# A nanobody against a mycobacterial antitoxin, mutation by mutation

The surface our nanobody covers is mostly helical: a patch of alanine, valine, leucine, isoleucine and methionine, with arginines, a serine, a histidine and some loops alongside. It belongs to an antitoxin Xre/MbcA/ParS-like toxin-binding domain-containing protein from Mycobacteriaceae.

Here is the target: MLVFPTFQVAADDTLLPGLGRIVATLARGTADSWQIALWMRTSSDQLHGRTPHEALQQGRSDAVERLAAQTATRWRSH

And here is the starting nanobody: QVQLVESGGGLVQAGASLRLSCAASGSLLGFSDASIGWYRQAPGKQRELVAAIRLRSGSTNYADSVKGRFTISRDRAKNMVYLQMNSLKPEDTAVYYCNFELRIGEYTLYSWGQGTQVTVSS

Modelled complex:
Amino acid sequence: MLVFPTFQVAADDTLLPGLGRIVATLARGTADSWQIALWMRTSSDQLHGRTPHEALQQGRSDAVERLAAQTATRWRSH
Amino acid sequence: QVQLVESGGGLVQAGASLRLSCAASGSLLGFSDASIGWYRQAPGKQRELVAAIRLRSGSTNYADSVKGRFTISRDRAKNMVYLQMNSLKPEDTAVYYCNFELRIGEYTLYSWGQGTQVTVSS
């Protein structure tokens, strides 16, 4: 139906593959864009000390999505 | 994910009116910083902003070339955004695209519709 991808950042799409998928996953637990922005910059032991931003740059989108799913569940519980 | 479907384009005479519709769906429509807008692209030109509306506040923004002639509005219950185009001119001829935009800190997410052709004959 749609010609264009749902998530594209004009200058940044090639640097953060999977960002749209990660944001959609987090959206299950919050409608607050600032909460998501902060999460993207917060390092995690599950990402071996990386932030989600850094992990996406390194092609680890599956690991980031798993963490995002856990996070969204946690946000719904509180 | 946000999906956008445009409708309402067509061929009209100069001076006529036309209303474009954008049906929006998806999980990201609930964010307060989200906006939906209309862009247009004529052959050989860059895509340009026509009008936009912020979904939470209802604030609108218009290109100078359409102020007073075009009105963007929304139906919050149906997740529809409309562009009412009055006093159409041949220079309004373009493909019109509905666009979703969400800013998340340093990131900006976009989604685009497929586009609808508007042709204004003299």

Every structure and binding effect is computed rather than measured, with a model scoring each interface. Numbering runs sequentially along each chain, without an antibody scheme.

At the start, the binder's CDR1 lies against the target between V23 and I36, while CDR3 reaches across to target L16, L19, M40, R41 and H53. Framework residues Y97 and W112 rest on target F4. Each step mutates the best design so far, which we call the incumbent, and is compared with it.

## Step 1: R56G

We begin in CDR2, where binder R56, which has no lasting contact with the target, becomes glycine. Predicted binding is stronger, and R56G enters the incumbent. Glycine makes no lasting contact either, so the contacts don't explain the gain.

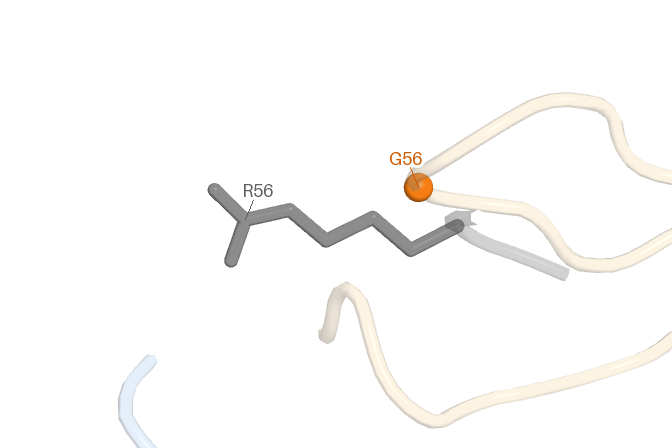
R56G, with no target residue near enough to draw; close-ups show the old side chain in gray, the new in orange and target residues in blue. In every panel, a dashed line is a polar contact in that particular model; only those that persist from model to model count as bonds in the text.

## Step 2: L28E, G30R, F31L and A34S

Now we move to CDR1. Binder L28 rests on target V23, G30 grazes target A31, and F31 covers target A27, A31, D32, S33 and I36. Binder A34 has no regular partner.

The variant is superior by the score, and all four mutations carry forward. E28 lies against target A24. R30 meets target A31 and hydrogen-bonds to the backbone of A27. The smaller L31 keeps target A27, A31 and I36, while S34 stays unengaged. Unchanged neighbors join in: binder S27 hydrogen-bonds to the backbone of target A24 and touches A27, and binder S32 pairs backbone to backbone with target A31. The loop probably sits better, though we can't credit any one mutation.

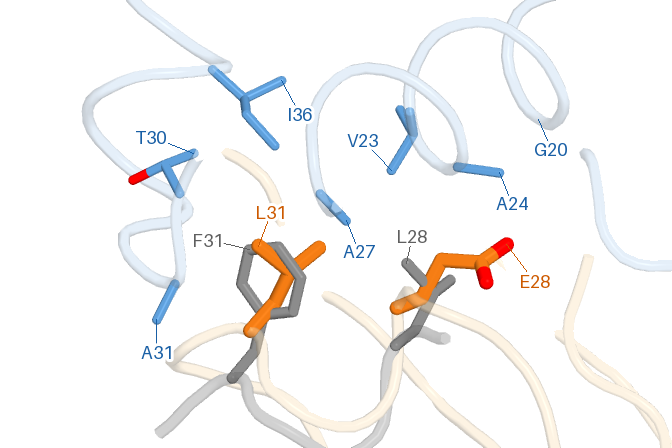
F31L and L28E with target G20, V23, A24, A27, T30, A31 and I36.

## Step 3: L102V

In CDR3, L102 only brushes target V23. With valine there, predicted binding is stronger, and this becomes the incumbent. V102 has no lasting contact of its own, but the backbone of binder R103 gains a hydrogen bond to target S33. The branched valine may help by shaping the loop.

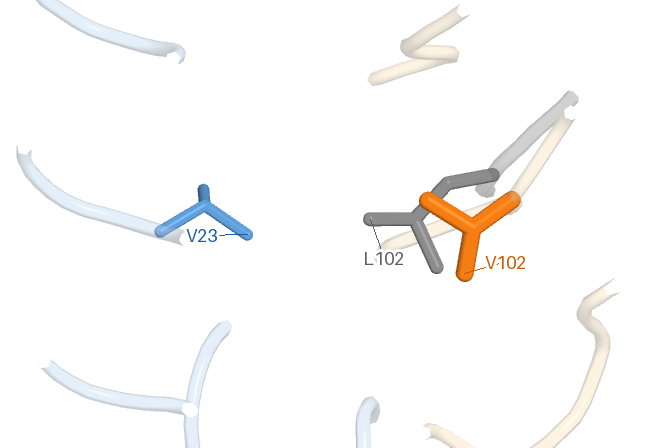
L102V beside target V23.

## Step 4: T108V

CDR3's T108, which skims target A10 and D12, trades its hydroxyl for a methyl. Predicted binding is essentially unchanged, so the incumbent keeps threonine. V108 does form a backbone-to-backbone hydrogen bond with target V9, which reminds us that an added contact need not be a net gain.

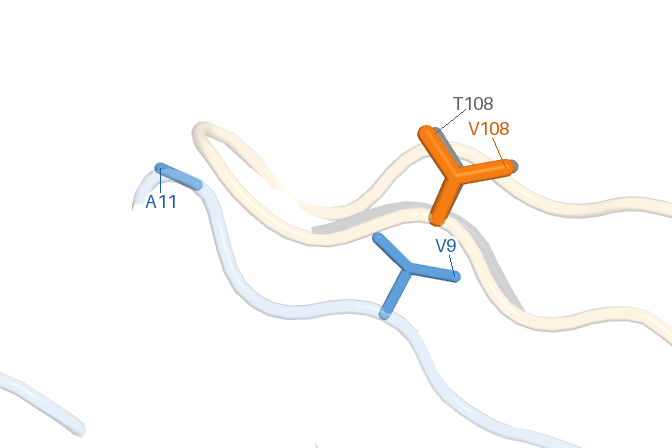
T108V with target V9 and A11.

## Step 5: S32P

Binder S32 in CDR1 hydrogen-bonds to the backbone of target A31 and to both backbone and side chain of target S33. Proline takes its place.

The result is inferior by the score. P32 merely grazes those partners, and although binder S27 gains contact with target R28, the bond from binder R103 to target S33 is among several further losses. Proline has neither a hydroxyl nor a backbone NH, which probably unravels this network.

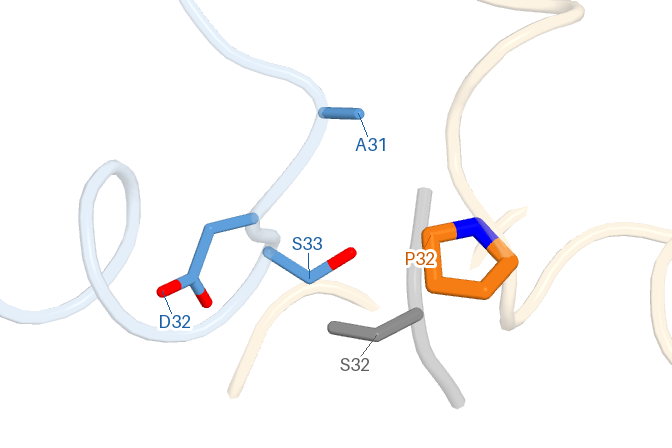
S32P with target A31, D32 and S33.

## Step 6: L31V, S32Y, Y107S and T108I

In CDR1, L31 sits on target A27, A31 and I36, and S32 bonds to target A31 and S33. In CDR3, Y107 nestles among target L16, L19, M40 and H53, hydrogen-bonding to the histidine, while T108 skims target A10 and D12.

Predicted binding is far weaker, and the model cannot place the binder reliably. Removing the tyrosine ring and crowding the serine's site are both plausible causes, but this step can't separate them.

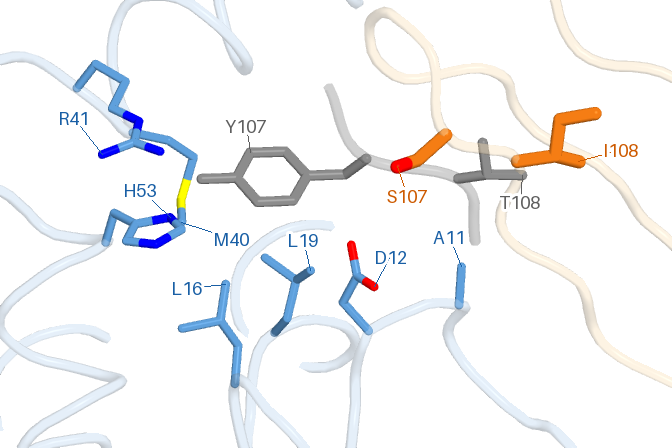
Y107S and T108I, laid onto the incumbent's pose, near target D12, L16, L19, M40 and H53.

## Step 7: E28L

Binder E28, against target A24, returns to its original leucine. By the score, the reversion is inferior. Leucine touches both V23 and A24 on the target, yet binder R30 loses contact with target T30 and A31, and the backbone of binder S32 loses its bond to target S33. Glutamate seems to suit the seating of the whole loop better.

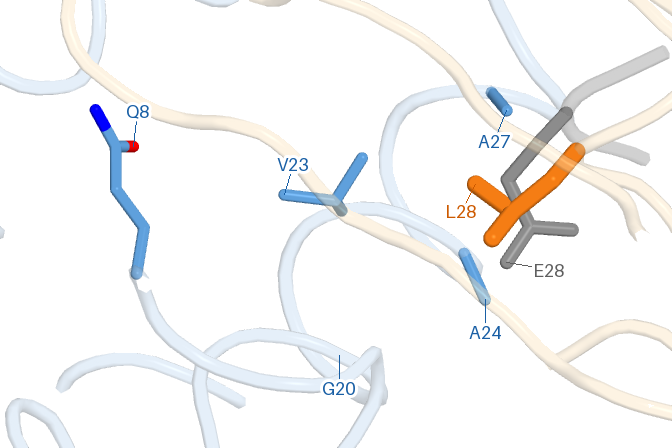
E28L with target Q8, G20, V23, A24 and A27.

## Step 8: E28F, E106A, Y107F and L109P

Here binder E28 starts on target A24, and Y107 in its site by target H53. Also in CDR3, E106 forms a salt bridge with target R41, and L109 covers target L19 and V23.

This combination is far inferior by the score, with no trustworthy binding arrangement. It removes charges and a hydroxyl and constrains the backbone, and any of these could contribute.

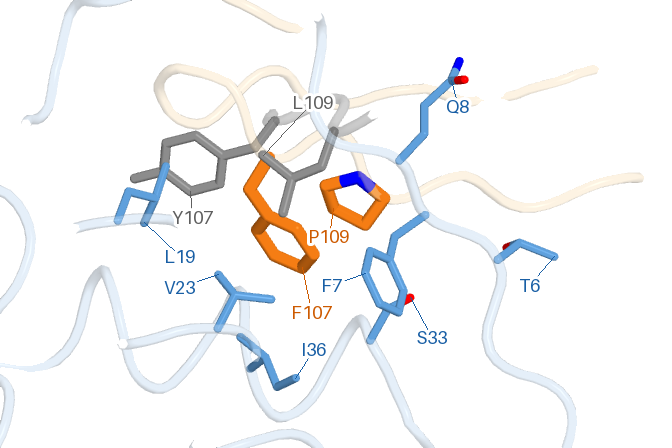
Y107F and L109P with target T6, F7, Q8, L19, V23, S33 and I36.

## Step 9: E28F

Now phenylalanine alone replaces the binder's glutamate beside target A24. Predicted binding is much weaker, and the binder's position becomes uncertain. Taken with leucine, this suggests that hydrophobic bulk is unwelcome here. Glutamate might also complement the arginines on this target surface, though it shows no salt bridge.

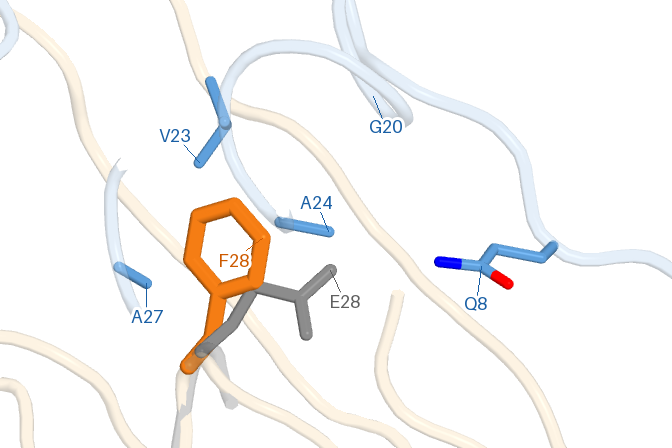
E28F, laid onto the incumbent's pose, near target G20, V23, A24 and A27.

## Step 10: Y107F

Binder Y107 contacts target L16, L19, M40 and H53, and hydrogen-bonds to H53. Phenylalanine keeps the ring and drops the hydroxyl.

The variant is far inferior by the score, and the model settles on no convincing complex. Since only the hydroxyl differs, its bond to the histidine probably helps anchor CDR3.

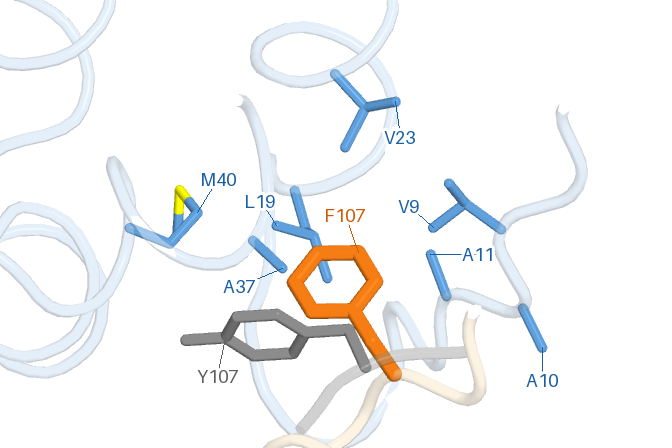
Y107F with target V9, A10, A11, L19, V23, A37 and M40.

## Step 11: S27V, I104F, Y107N and Y110V

Binder S27 bonds to the backbone of target A24. In CDR3, I104 fits against target V23, I36 and A37, Y107 engages target H53 and its hydrophobic neighbors, and Y110 lies on target F4 and V9.

We get far weaker predicted binding and no dependable structure. Lost hydrogen bonds, lost tyrosine rings and crowding at binder position 104 are all candidate explanations.

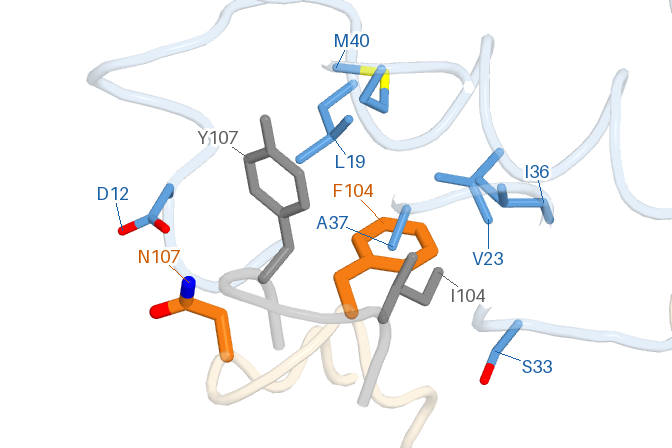
I104F and Y107N, laid onto the incumbent's pose, near target L19, V23, I36, A37 and M40.

## Step 12: L31R

Arginine replaces binder L31, which rests on target A27, A31 and I36. By the score this is far inferior, and the binder has no reliable placement. Those nonpolar side chains offer nothing to pair with a charge, so burying arginine among them is probably costly.

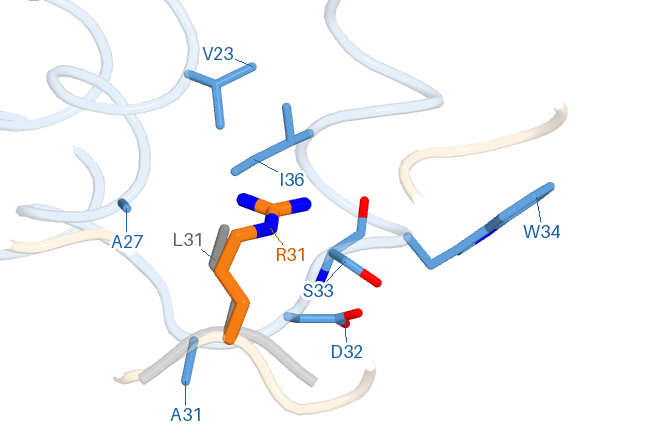
L31R, laid onto the incumbent's pose, near target A27, A31, D32 and I36.

## Step 13: I104V

Binder I104, against target V23, I36 and A37, is shortened by one carbon. Predicted binding becomes far weaker, leaving the complex too uncertain to read contacts from. Valine is still branched and hydrophobic, so isoleucine's extra reach appears to matter.

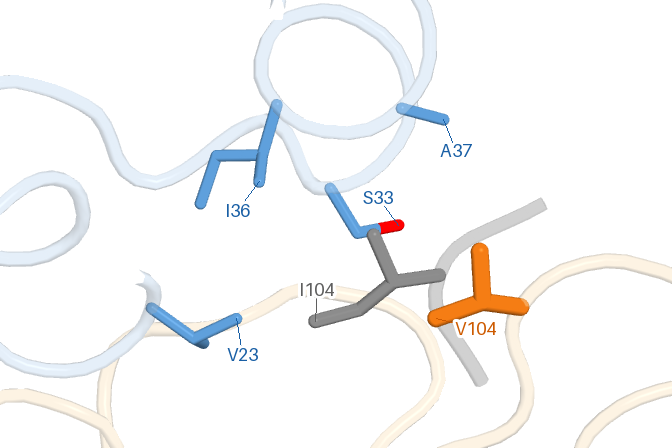
I104V, laid onto the incumbent's pose, with target V23, S33, I36 and A37.

## Step 14: S27A, E28K, R30T and Y110S

Binder S27 and E28 both meet target A24. In the incumbent, R30 bonds to the backbone of target A27 and R28 and lies along target T30 and A31. Binder Y110 covers target F4 and V9.

The outcome is far inferior by the score, without a credible docked structure. The charge reversal, the loss of hydrogen-bonding groups or the missing ring could each be responsible.

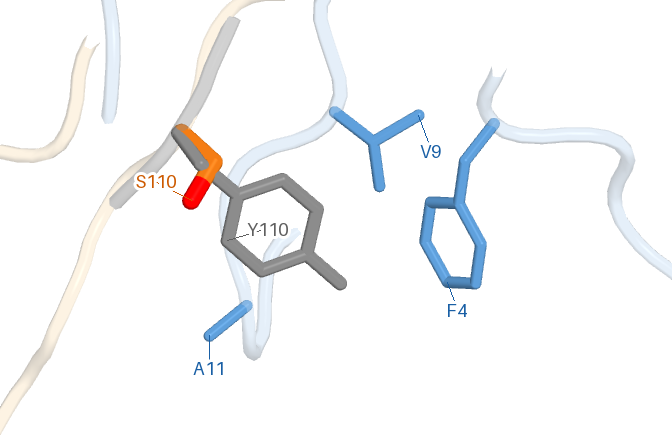
Y110S, laid onto the incumbent's pose, with target F4, V9 and A11.

## Step 15: I104T

We return to binder I104, on target V23, I36 and A37, this time with threonine. Predicted binding is much weaker. The binder shifts, and T104 touches target S33 and I36 but no longer V23 or A37. Binder R30 and Y110 lose contacts too. Like valine, threonine is probably too short, and it also brings a hydroxyl into a nonpolar spot.

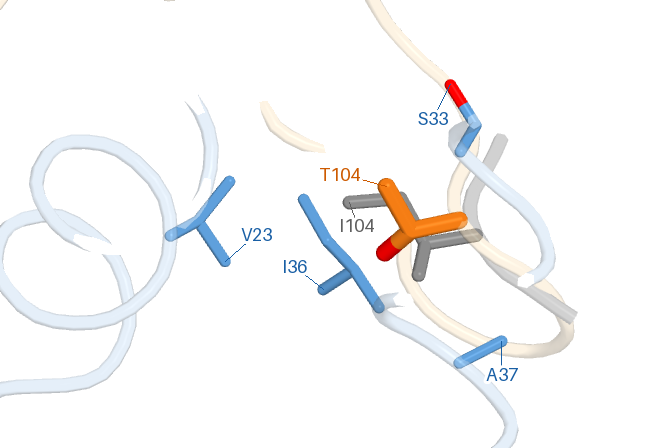
I104T with target V23, S33, I36 and A37.

## Step 16: G105A

Next door in CDR3, G105 lightly touches target A37 and now acquires a methyl group. Alanine is inferior by the score. It grazes target W34 and A37, while the backbone of binder R103 loses its bond to target S33. Glycine may allow a loop shape that a side chain disturbs.

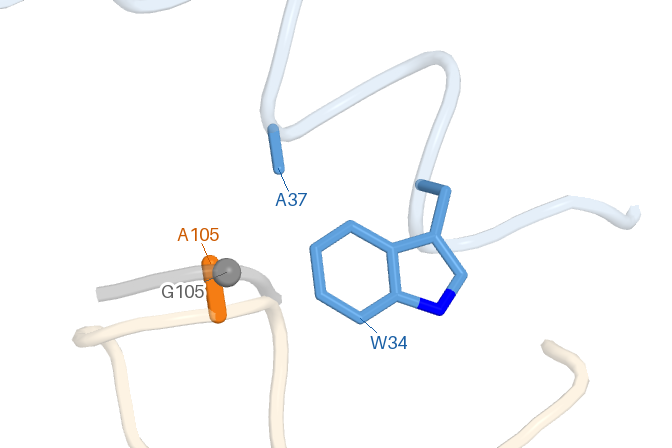
G105A with target W34 and A37.

## Step 17: G105F

The same binder glycine, beside target A37, becomes phenylalanine. Predicted binding is weaker. The ring does settle against target W34, but binder R103 again loses its bond to target S33. A small and a large side chain share that loss, which points toward a backbone effect.

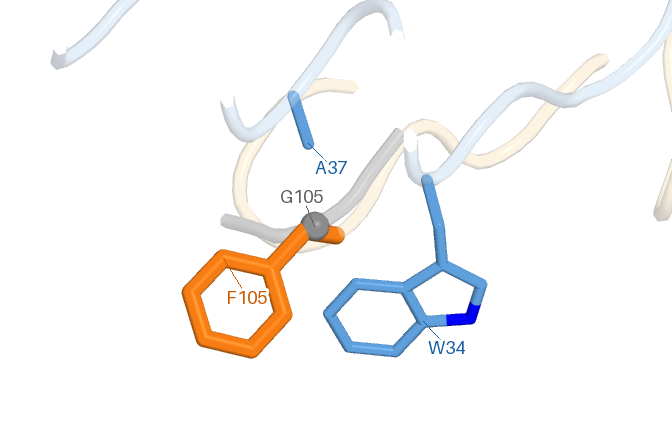
G105F with target W34 and A37.

## Step 18: R103Q, Y107S, L109F and Y110N

These mutations all fall in CDR3. R103 bonds through its backbone to target S33, and Y107 occupies the site by target H53. L109 covers target L19 and V23, and Y110 covers target F4 and V9.

The variant is far inferior by the score, and the binder moves. F109 spans target L19, G20 and V23, but S107 has no lasting contact, Q103 and N110 only brush the surface, and binder I104 leaves target V23. Given step 10, losing Y107 is a likely contributor, though it isn't isolated here.

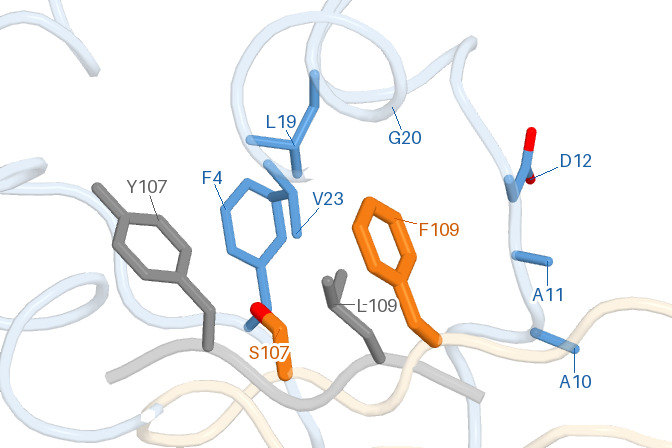
Y107S and L109F with target F4, A10, A11, D12, L19, G20 and V23.

## The final design: L28E, G30R, F31L, A34S, R56G and L102V

The best design overall is the incumbent from step 3, and its predicted binding is far stronger than that of the starting nanobody. The model is confident in its interface.

Here is its sequence: QVQLVESGGGLVQAGASLRLSCAASGSELRLSDSSIGWYRQAPGKQRELVAAIRLGSGSTNYADSVKGRFTISRDRAKNMVYLQMNSLKPEDTAVYYCNFEVRIGEYTLYSWGQGTQVTVSS

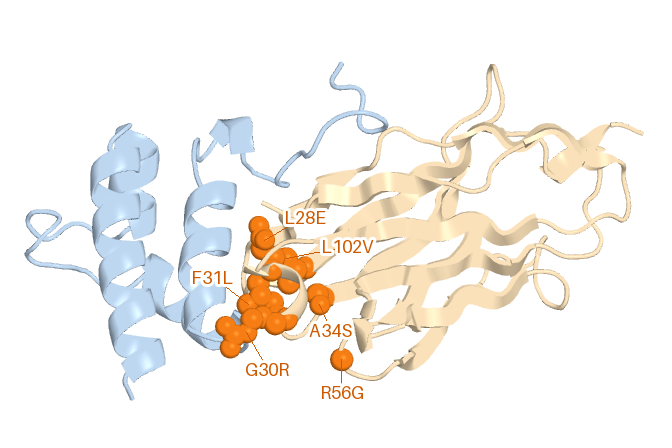
The whole final complex, with the target pale blue, the binder pale orange and side chains that differ from the start as orange spheres.

So what does this target want from a binder? The predictions favor closely fitted hydrophobic side chains held in place by hydrogen bonds. In CDR3, that means isoleucine at 104 against target V23, I36 and A37, and tyrosine at 107, with its ring by target L16, L19 and M40 and its hydroxyl at H53. Glycine at 105 and valine at 102 seem to support the loop's shape. Binder E106 pairs with target R41, while binder L109 and Y110 cover nonpolar surface, though none of these three is tested alone.

In CDR1, the predictions favor an uncharged, hydrophobic residue such as leucine at 31, serine at 32 to bond with target A31 and S33, and glutamate at 28. Binder S27 and R30 add bonds to the target's backbone, although their separate worth is unknown. In CDR2, glycine is preferred to arginine at 56.

The changes to avoid in the binder, by these predictions, are shortening I104, removing the hydroxyl of Y107, putting arginine at 31 or proline at 32, and adding hydrophobic bulk at 28 or a side chain at 105.